User: What is the target, and where is its site? Here are the sequences.

Target: MAAIRSKRCSIRRTDKWISIESEEVWYGTYFSRKGHVIHAPRDVTPEWIGLNVRLALQTSESFTPIDGSSVDREARIAMEDASNERRLAFWDDITVSYGYKSRDLAWKKFDLVFASWWFDLTNEIMLKSTKSSRGGGHSAWPRNRNEGRVFSVPIDASDRDIGEVVLKAFAKCEGPGKSTEPLFP

Starting binder: SLRELLFDFLESVLSSGDSLQELLDEVQDAQIKVMSEYISNGASPEELKEVNSIFSEMFRIVLERN

This is the structural model for those sequences.
Amino acid sequence: MAAIRSKRCSIRRTDKWISIESEEVWYGTYFSRKGHVIHAPRDVTPEWIGLNVRLALQTSESFTPIDGSSVDREARIAMEDASNERRLAFWDDITVSYGYKSRDLAWKKFDLVFASWWFDLTNEIMLKSTKSSRGGGHSAWPRNRNEGRVFSVPIDASDRDIGEVVLKAFAKCEGPGKSTEPLFP
Amino acid sequence: SLRELLFDFLESVLSSGDSLQELLDEVQDAQIKVMSEYISNGASPEELKEVNSIFSEMFRIVLERN
């Protein structure tokens, strides 16, 4: 049976900056060791967003086996360590580039959009708006409450078209509310 | 049992009428959440393989329906 694999990236936005971060897909999602990662001041064009989302998805790696096997433990730990090293370097770069006093302050508050692309099966990128919690985590809405918070656009659409859909997804993100909604039941 | 819970979840997903990509994303998001919890709790390679095989079956069912 052919591998069933998705490619993923995270898109973050604050009042100061926007980032687009390729992810590695194992039995979790991880900051990409080698994929496209970029940030810029918030006022980028939709074209900039679309170009970089496509690049981040194209350079995303998926390693989830379809045959029920598990990933070798030593390989997984080595991947996790290298991923975390790059992730910390990224947040240090954000901290310096946008004038934060510490890394903790840099990652305190942002909107987040998840992007996925099942590249073996479809030409469509799926984008999910998220809700942040008081603890700083982010989750997509559950399937029964996600109307108007899931978007799609072809991977080969224009840079502008992709970027405009990303901006629509950001418009549906929410900050902390009174209660935490579960990611799944 | 975990298998029973996951297959109840799968039935809910399959009943939604959503596109193939949405169904696949739902199953994969569940796999990521469950596997991350097992890894965080120190699950053995055998336990992880068993959980992953349930998800592999769920993926195959989603593909067969579409």

Reply: The target is a DUF1436 family protein from Acetobacteraceae, or possibly one domain of it. The site for this 66-residue helical minibinder consists mostly of strands and loops, with charged, polar and hydrophobic side chains. All structures and binding changes here are computed predictions, not measurements.

User: The first trial is Ala30Thr in the binder. What happens?

Reply: Predicted binding is essentially unchanged. The starting design has no reliable pose, and Thr30, in helix 2, finds no lasting contact. The start remains the running best.

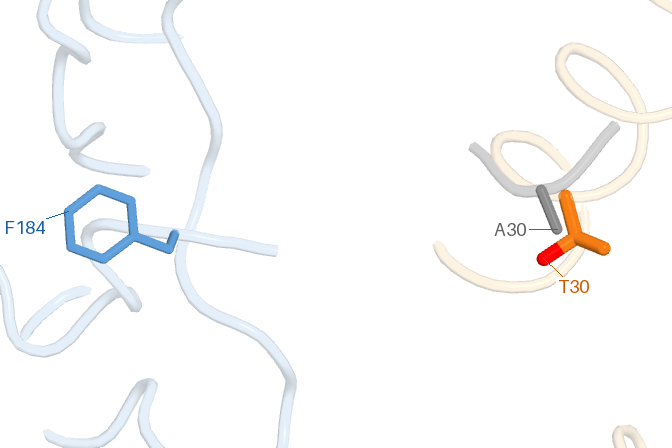
Ala30Thr near target Phe184, with the old side chain gray, the new one orange and target residues blue. Each close-up shows one of several predicted models, with close polar atoms joined by dashes; the text goes by what most predictions agree on, which may be fewer bonds.

User: What about Asp29Asn/Gln31Asn?

Reply: The pair is predicted to leave binding about the same. It removes a charge and shortens an amide in helix 2, but the binder's placement remains uncertain.

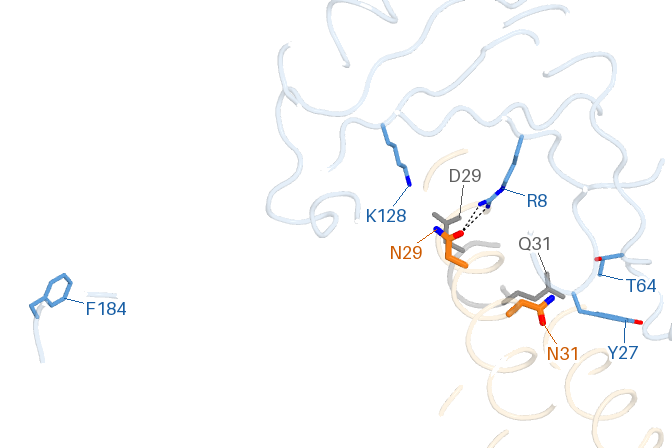
Asp29Asn/Gln31Asn with target Arg8, Tyr27, Thr64, Lys128 and Phe184.

User: And Ser16Gln/Ser53Leu/Ser56Tyr?

Reply: Again, predicted binding hardly moves. Larger side chains replace one serine in helix 1 and two in helix 3 without producing a dependable pose.

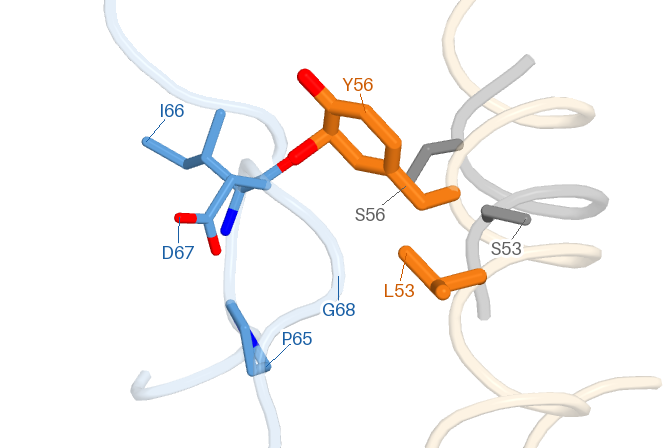
Ser53Leu and Ser56Tyr with target Pro65, Ile66, Asp67 and Gly68.

User: How does Leu24Thr/Gln28Gly/Lys49Gln fare?

Reply: It is predicted to impair binding. Glycine and threonine may weaken helix 2, while helix 3 loses a charge, but neither design has a trustworthy pose to explain the result.

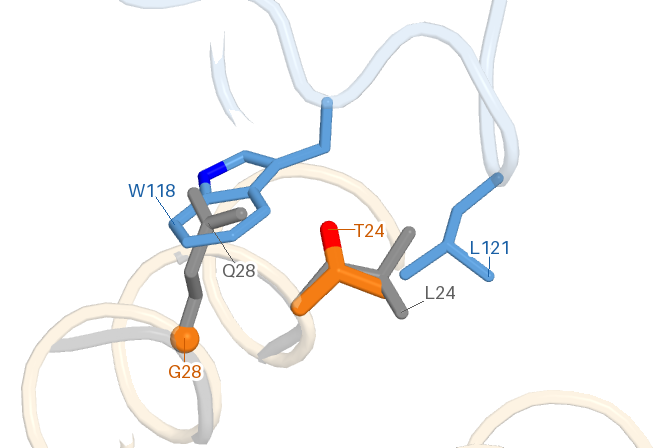
Leu24Thr and Gln28Gly near target Trp118 and Leu121, with the old binder laid onto the new pose.

User: What does Asp25Glu/Leu63Met do?

Reply: This pair is also predicted to impair binding. It lengthens an acid in helix 2 and puts a more flexible hydrophobic residue in helix 3. With the pose unresolved, contacts offer no explanation.

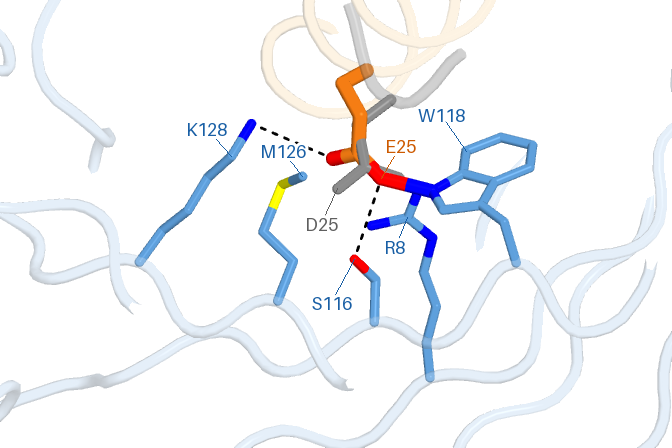
Asp25Glu with target Arg8, Ser116, Trp118, Met126 and Lys128.

User: And Val13Thr?

Reply: It makes no real difference to predicted binding. A hydroxyl replaces a methyl in helix 1, and the binder still has no settled position. The start is still the running best.

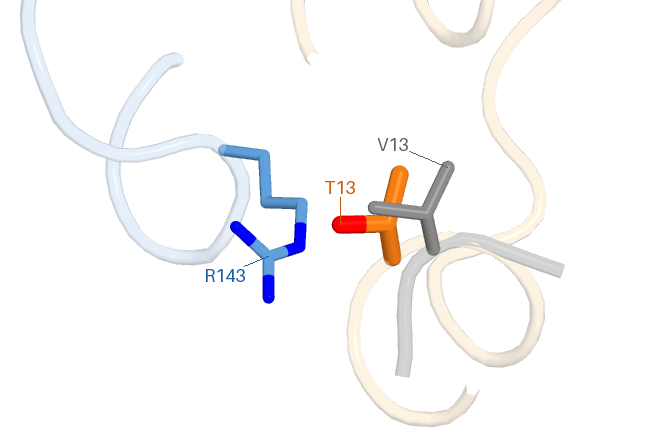
Val13Thr near target Arg143.

User: Next is Asp18Glu/Gln28Glu/Leu63Val.

Reply: These edits are predicted to improve binding greatly, and a convincing pose appears. Binder Glu28, in helix 2, forms a salt bridge with target Arg8, hydrogen bonds to Ser6 and packs against Trp118. Glutamate has about the reach of glutamine, but adds a charge complementary to arginine. The binder's loop residue Glu18 rests against target Arg143, and its Val63 against target Ile4. This trial cannot divide the credit, and all three edits enter the running best.

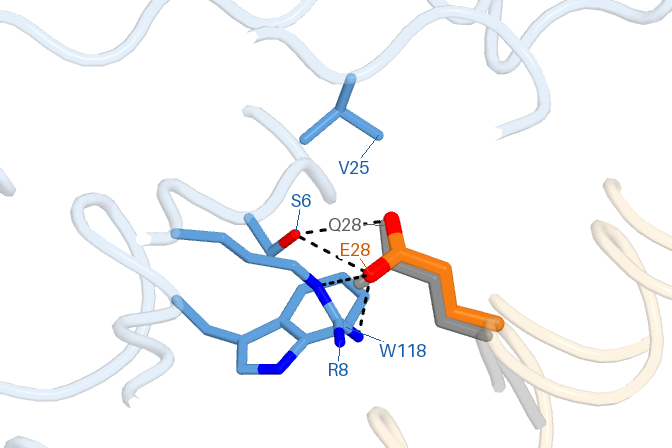
Gln28Glu with target Ser6, Arg8, Val25 and Trp118.

User: What follows from Val13Tyr/Gln21Asp/Asn52Ser?

Reply: The set is predicted to impair binding severely, and the pose becomes unreliable. In the running best, binder Val13 grazes target Arg143, binder Gln21 lies against target Thr122 and Met126, and binder Asn52 meets target Gly68. Asp21 might be repelled by the target's nearby Glu124, but any of the edits could be responsible.

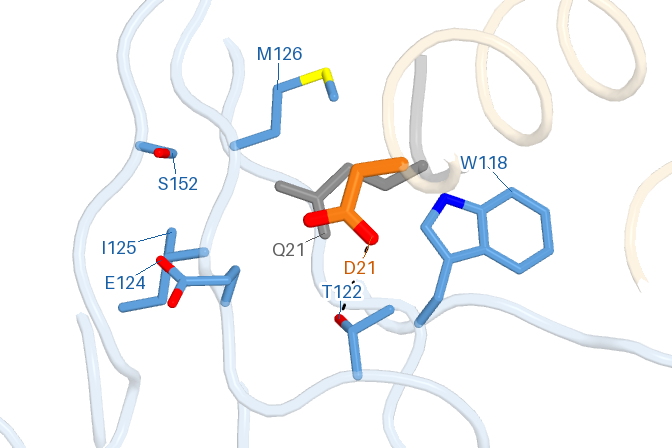
Gln21Asp with target Trp118, Thr122, Glu124 and Met126.

User: What about Glu28Val alone?

Reply: That single edit is predicted to impair binding sharply, leaving no dependable pose. Valine cannot reproduce the salt bridge to target Arg8 or the hydrogen bond to Ser6, and it is less suited to a helix. This isolates the position and suggests that binder Glu28 anchors the interface.

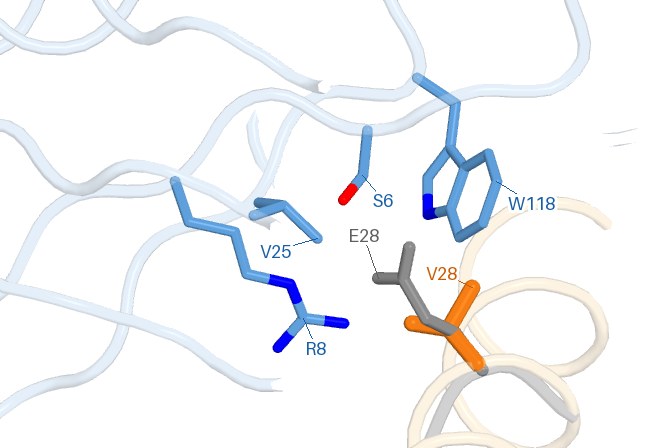
Glu28Val laid onto the earlier design's pose, with target Ser6, Arg8, Val25 and Trp118.

User: And Ile32Phe?

Reply: It is predicted to improve binding. Binder Ile32, a turn along helix 2 from Glu28, touches only target Gly28. Phenylalanine keeps that contact and extends to target Arg8, Val25, Tyr27 and Thr29. The broad ring probably covers a surface that isoleucine leaves mostly open. Phe32 joins the running best.

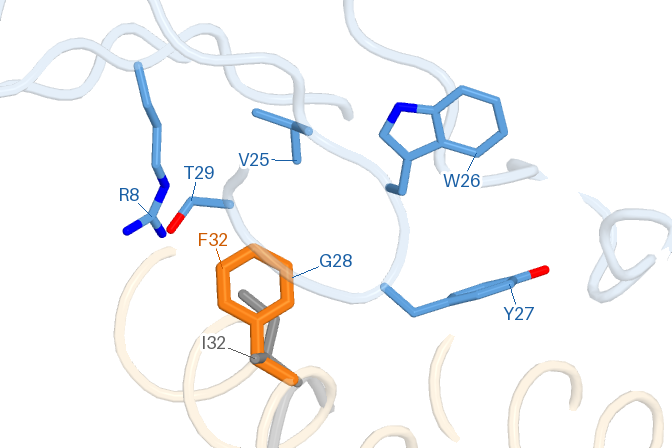
Ile32Phe with target Arg8, Val25, Trp26, Tyr27, Gly28 and Thr29.

User: How does Val13Ile/Glu28Arg compare?

Reply: It is predicted to impair binding heavily, and the binder loses its defined placement. Binder Val13 only brushes the target, so the likelier cause is Arg28, which puts a positive charge where glutamate pairs with target Arg8.

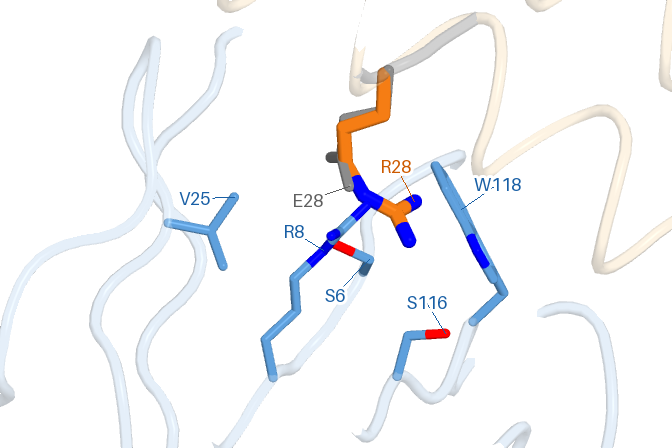
Glu28Arg laid onto the earlier design's pose, with target Ser6, Arg8 and Trp118.

User: What happens with Gln21Phe/Glu28Ala/Met35Gln?

Reply: The combination is predicted to impair binding, and the binder sits differently. Its Ala28 loses the salt bridge and hydrogen bond, only skimming target Arg8 and Tyr27. Binder residue 21 moves from target Thr122 and Met126 to Trp118, while binder residue 35 trades packing on target Tyr27 for a hydrogen bond to the Thr29 backbone. These new contacts apparently do not make up for the old ones.

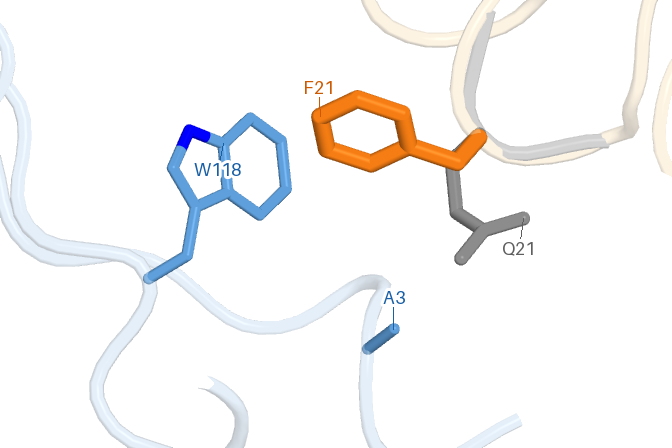
Gln21Phe near target Ala3 and Trp118, with the old binder laid onto the new pose.

User: And Gln21Ser/Asn52Ala?

Reply: Together they are predicted to improve binding. Binder Ser21, in helix 2, hydrogen bonds to target Thr122, where glutamine only packs, and stays against Met126. Binder residue 52, which now lies against target Tyr27, keeps that contact as alanine, a residue that may also steady helix 3. Binder Asp25 loses its packing on target Met126. The new hydrogen bond is a plausible contributor, though neither edit is tested alone. Both are carried into the running best.

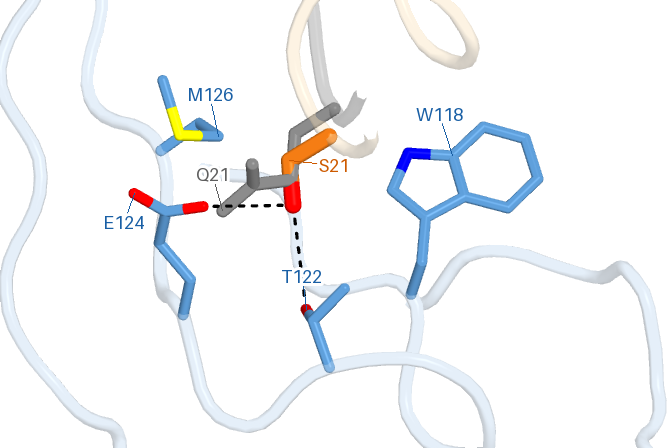
Gln21Ser with target Trp118, Thr122, Glu124 and Met126.

User: What does Phe32Ile/Met35Leu/Phe59Tyr give?

Reply: It is predicted to impair binding substantially. Binder Ile32 reaches only target Val25 and Gly28, giving up Arg8, Tyr27 and Thr29, which fits the earlier gain from phenylalanine. Binder Leu35 still meets target Tyr27, and binder Tyr59 still meets target Ile4 and Trp118, though either edit may add to the cost. Target Tyr27 gains contacts with binder Ser36 and Ile39 but loses Ala52.

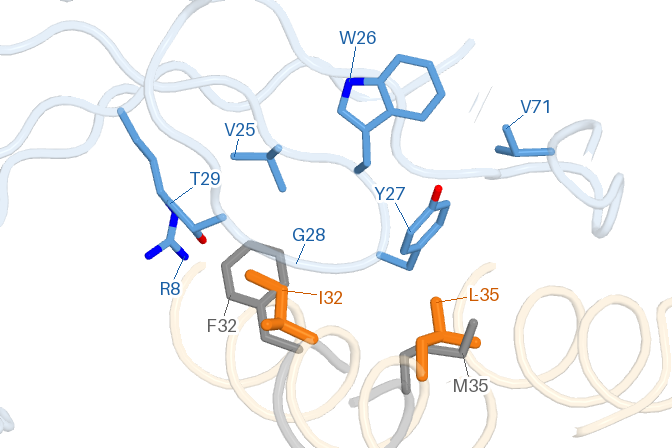
Phe32Ile and Met35Leu with target Arg8, Val25, Tyr27, Gly28 and Thr29.

User: How about Asp25Leu/Phe59Met?

Reply: This pair is predicted to impair binding greatly. Binder Asp25 forms salt bridges with target Arg8 and Lys128 and hydrogen bonds with Ser116 and Trp118. Leucine offers only packing, against target Ser116, Trp118 and Met126, and the salt bridge from binder Asp29 to target Lys128 also disappears. Binder Met59 keeps the ring's partners, target Ile4 and Trp118, so the lost polar network seems the likelier cause.

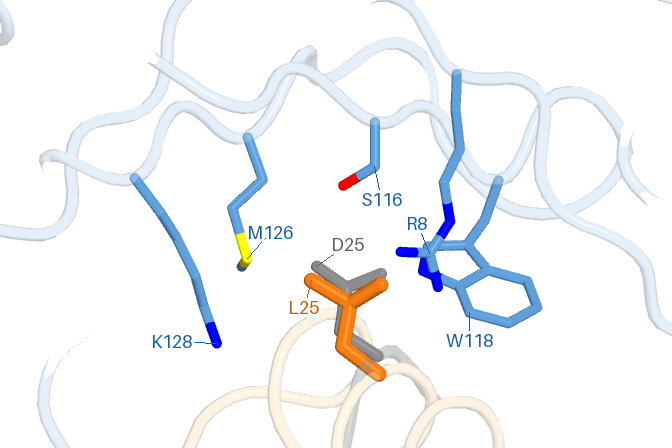
Asp25Leu with target Arg8, Ser116, Trp118, Met126 and Lys128.

User: And Leu24Ile/Arg60Tyr?

Reply: They are predicted to impair binding by a wide margin. Binder Ile24 keeps leucine's contact with target Trp118 and adds Ile4 and Leu121. Binder Tyr60 meets target Met1, whereas arginine grazes Ile4 and Ile66. However, binder Asp25 loses its hydrogen bonds to target Ser116 and Trp118, even as binder Glu28 gains one to Trp118. Isoleucine's branching near the backbone may shift helix 2, so that extra packing comes at the expense of the neighboring acid.

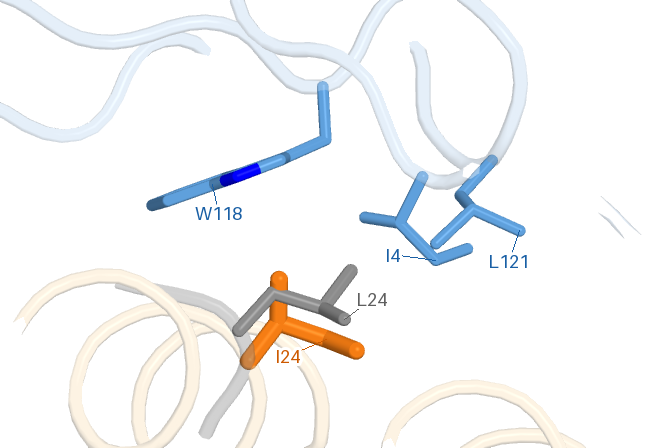
Leu24Ile with target Ile4, Trp118 and Leu121.

User: What about Glu28Phe/Ala52Gly/Arg60Lys?

Reply: The trio is predicted to impair binding. Binder Phe28 spreads over target Arg8, Val25, Tyr27, Gly28, Thr29 and Trp118, but cannot make glutamate's polar bonds. It seems to compete with binder Phe32, which loses target Arg8 and Val25, and binder Asp29 loses its salt bridge to that arginine. In helix 3, Gly52 gives up packing on target Tyr27, while Lys60, like arginine, hardly reaches the target.

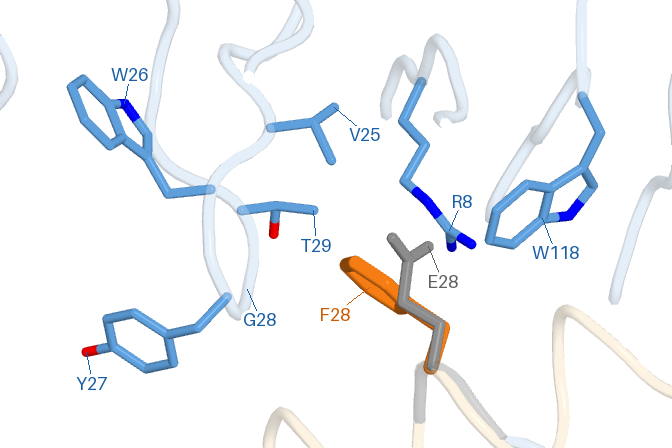
Glu28Phe with target Arg8, Val25, Tyr27, Gly28, Thr29 and Trp118.

User: And Glu22Leu/Glu28Ser?

Reply: The pair is predicted to impair binding severely. Binder Leu22 keeps glutamate's contact with target Met126 and adds Val150. Binder Ser28 hydrogen bonds to target Arg8 and still touches Trp118, but the salt bridge and the bond to Ser6 are gone. A neutral hydroxyl appears to be a poor substitute for the acid, although removing the charge at binder position 22 may matter too.

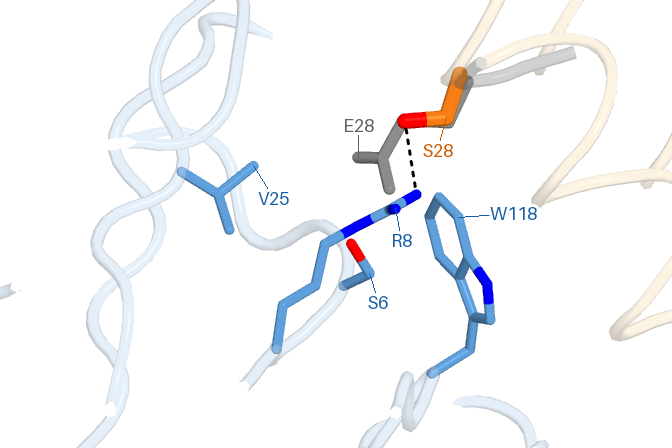
Glu28Ser with target Ser6, Arg8, Val25 and Trp118.

User: Which design is best overall?

Reply: It is the one carrying Asp18Glu/Gln21Ser/Gln28Glu/Ile32Phe/Asn52Ala/Leu63Val. It is predicted to bind far better than the start, with a confidently modelled interface.

Final binder: SLRELLFDFLESVLSSGESLSELLDEVEDAQFKVMSEYISNGASPEELKEVASIFSEMFRIVVERN

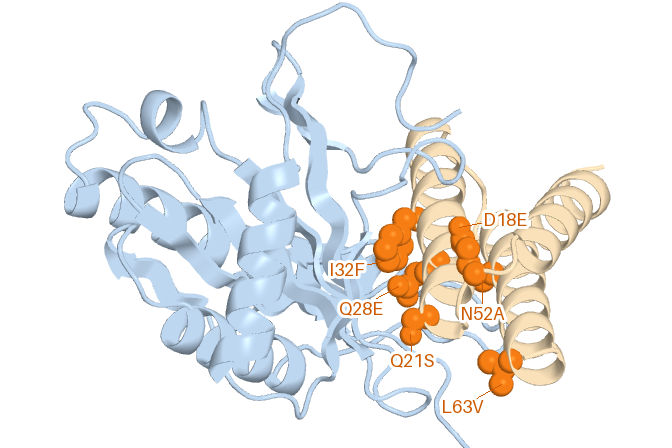
The final complex, with the target pale blue, the binder pale orange and side chains that differ from the start as orange spheres.

User: So what does this target want from a binder?

Reply: The predictions favor a helix that presents acids to the target's basic residues. On binder helix 2, Asp25 and Asp29 pair with target Arg8 and Lys128, Glu28 with target Arg8, and Glu26 with target Arg143. The evidence is strongest for Glu28: every variant that replaces it has weaker predicted binding, although only valine is tested alone.

Beside these acids, the predictions favor an aromatic ring at binder position 32, covering target Val25, Tyr27, Gly28 and Thr29. Binder Leu24 and Phe59 supply hydrophobic packing on target Trp118, as Met35 does on Tyr27 and Val63 on Ile4. A small hydrogen-bonding serine at binder position 21 and alanine at 52 are favored as a pair.

The changes to avoid are a neutral or positive residue at binder position 28, a return to isoleucine at 32 and, less certainly, a hydrophobic replacement for Asp25. In these models, added packing does not pay when it disrupts the polar network around target Arg8.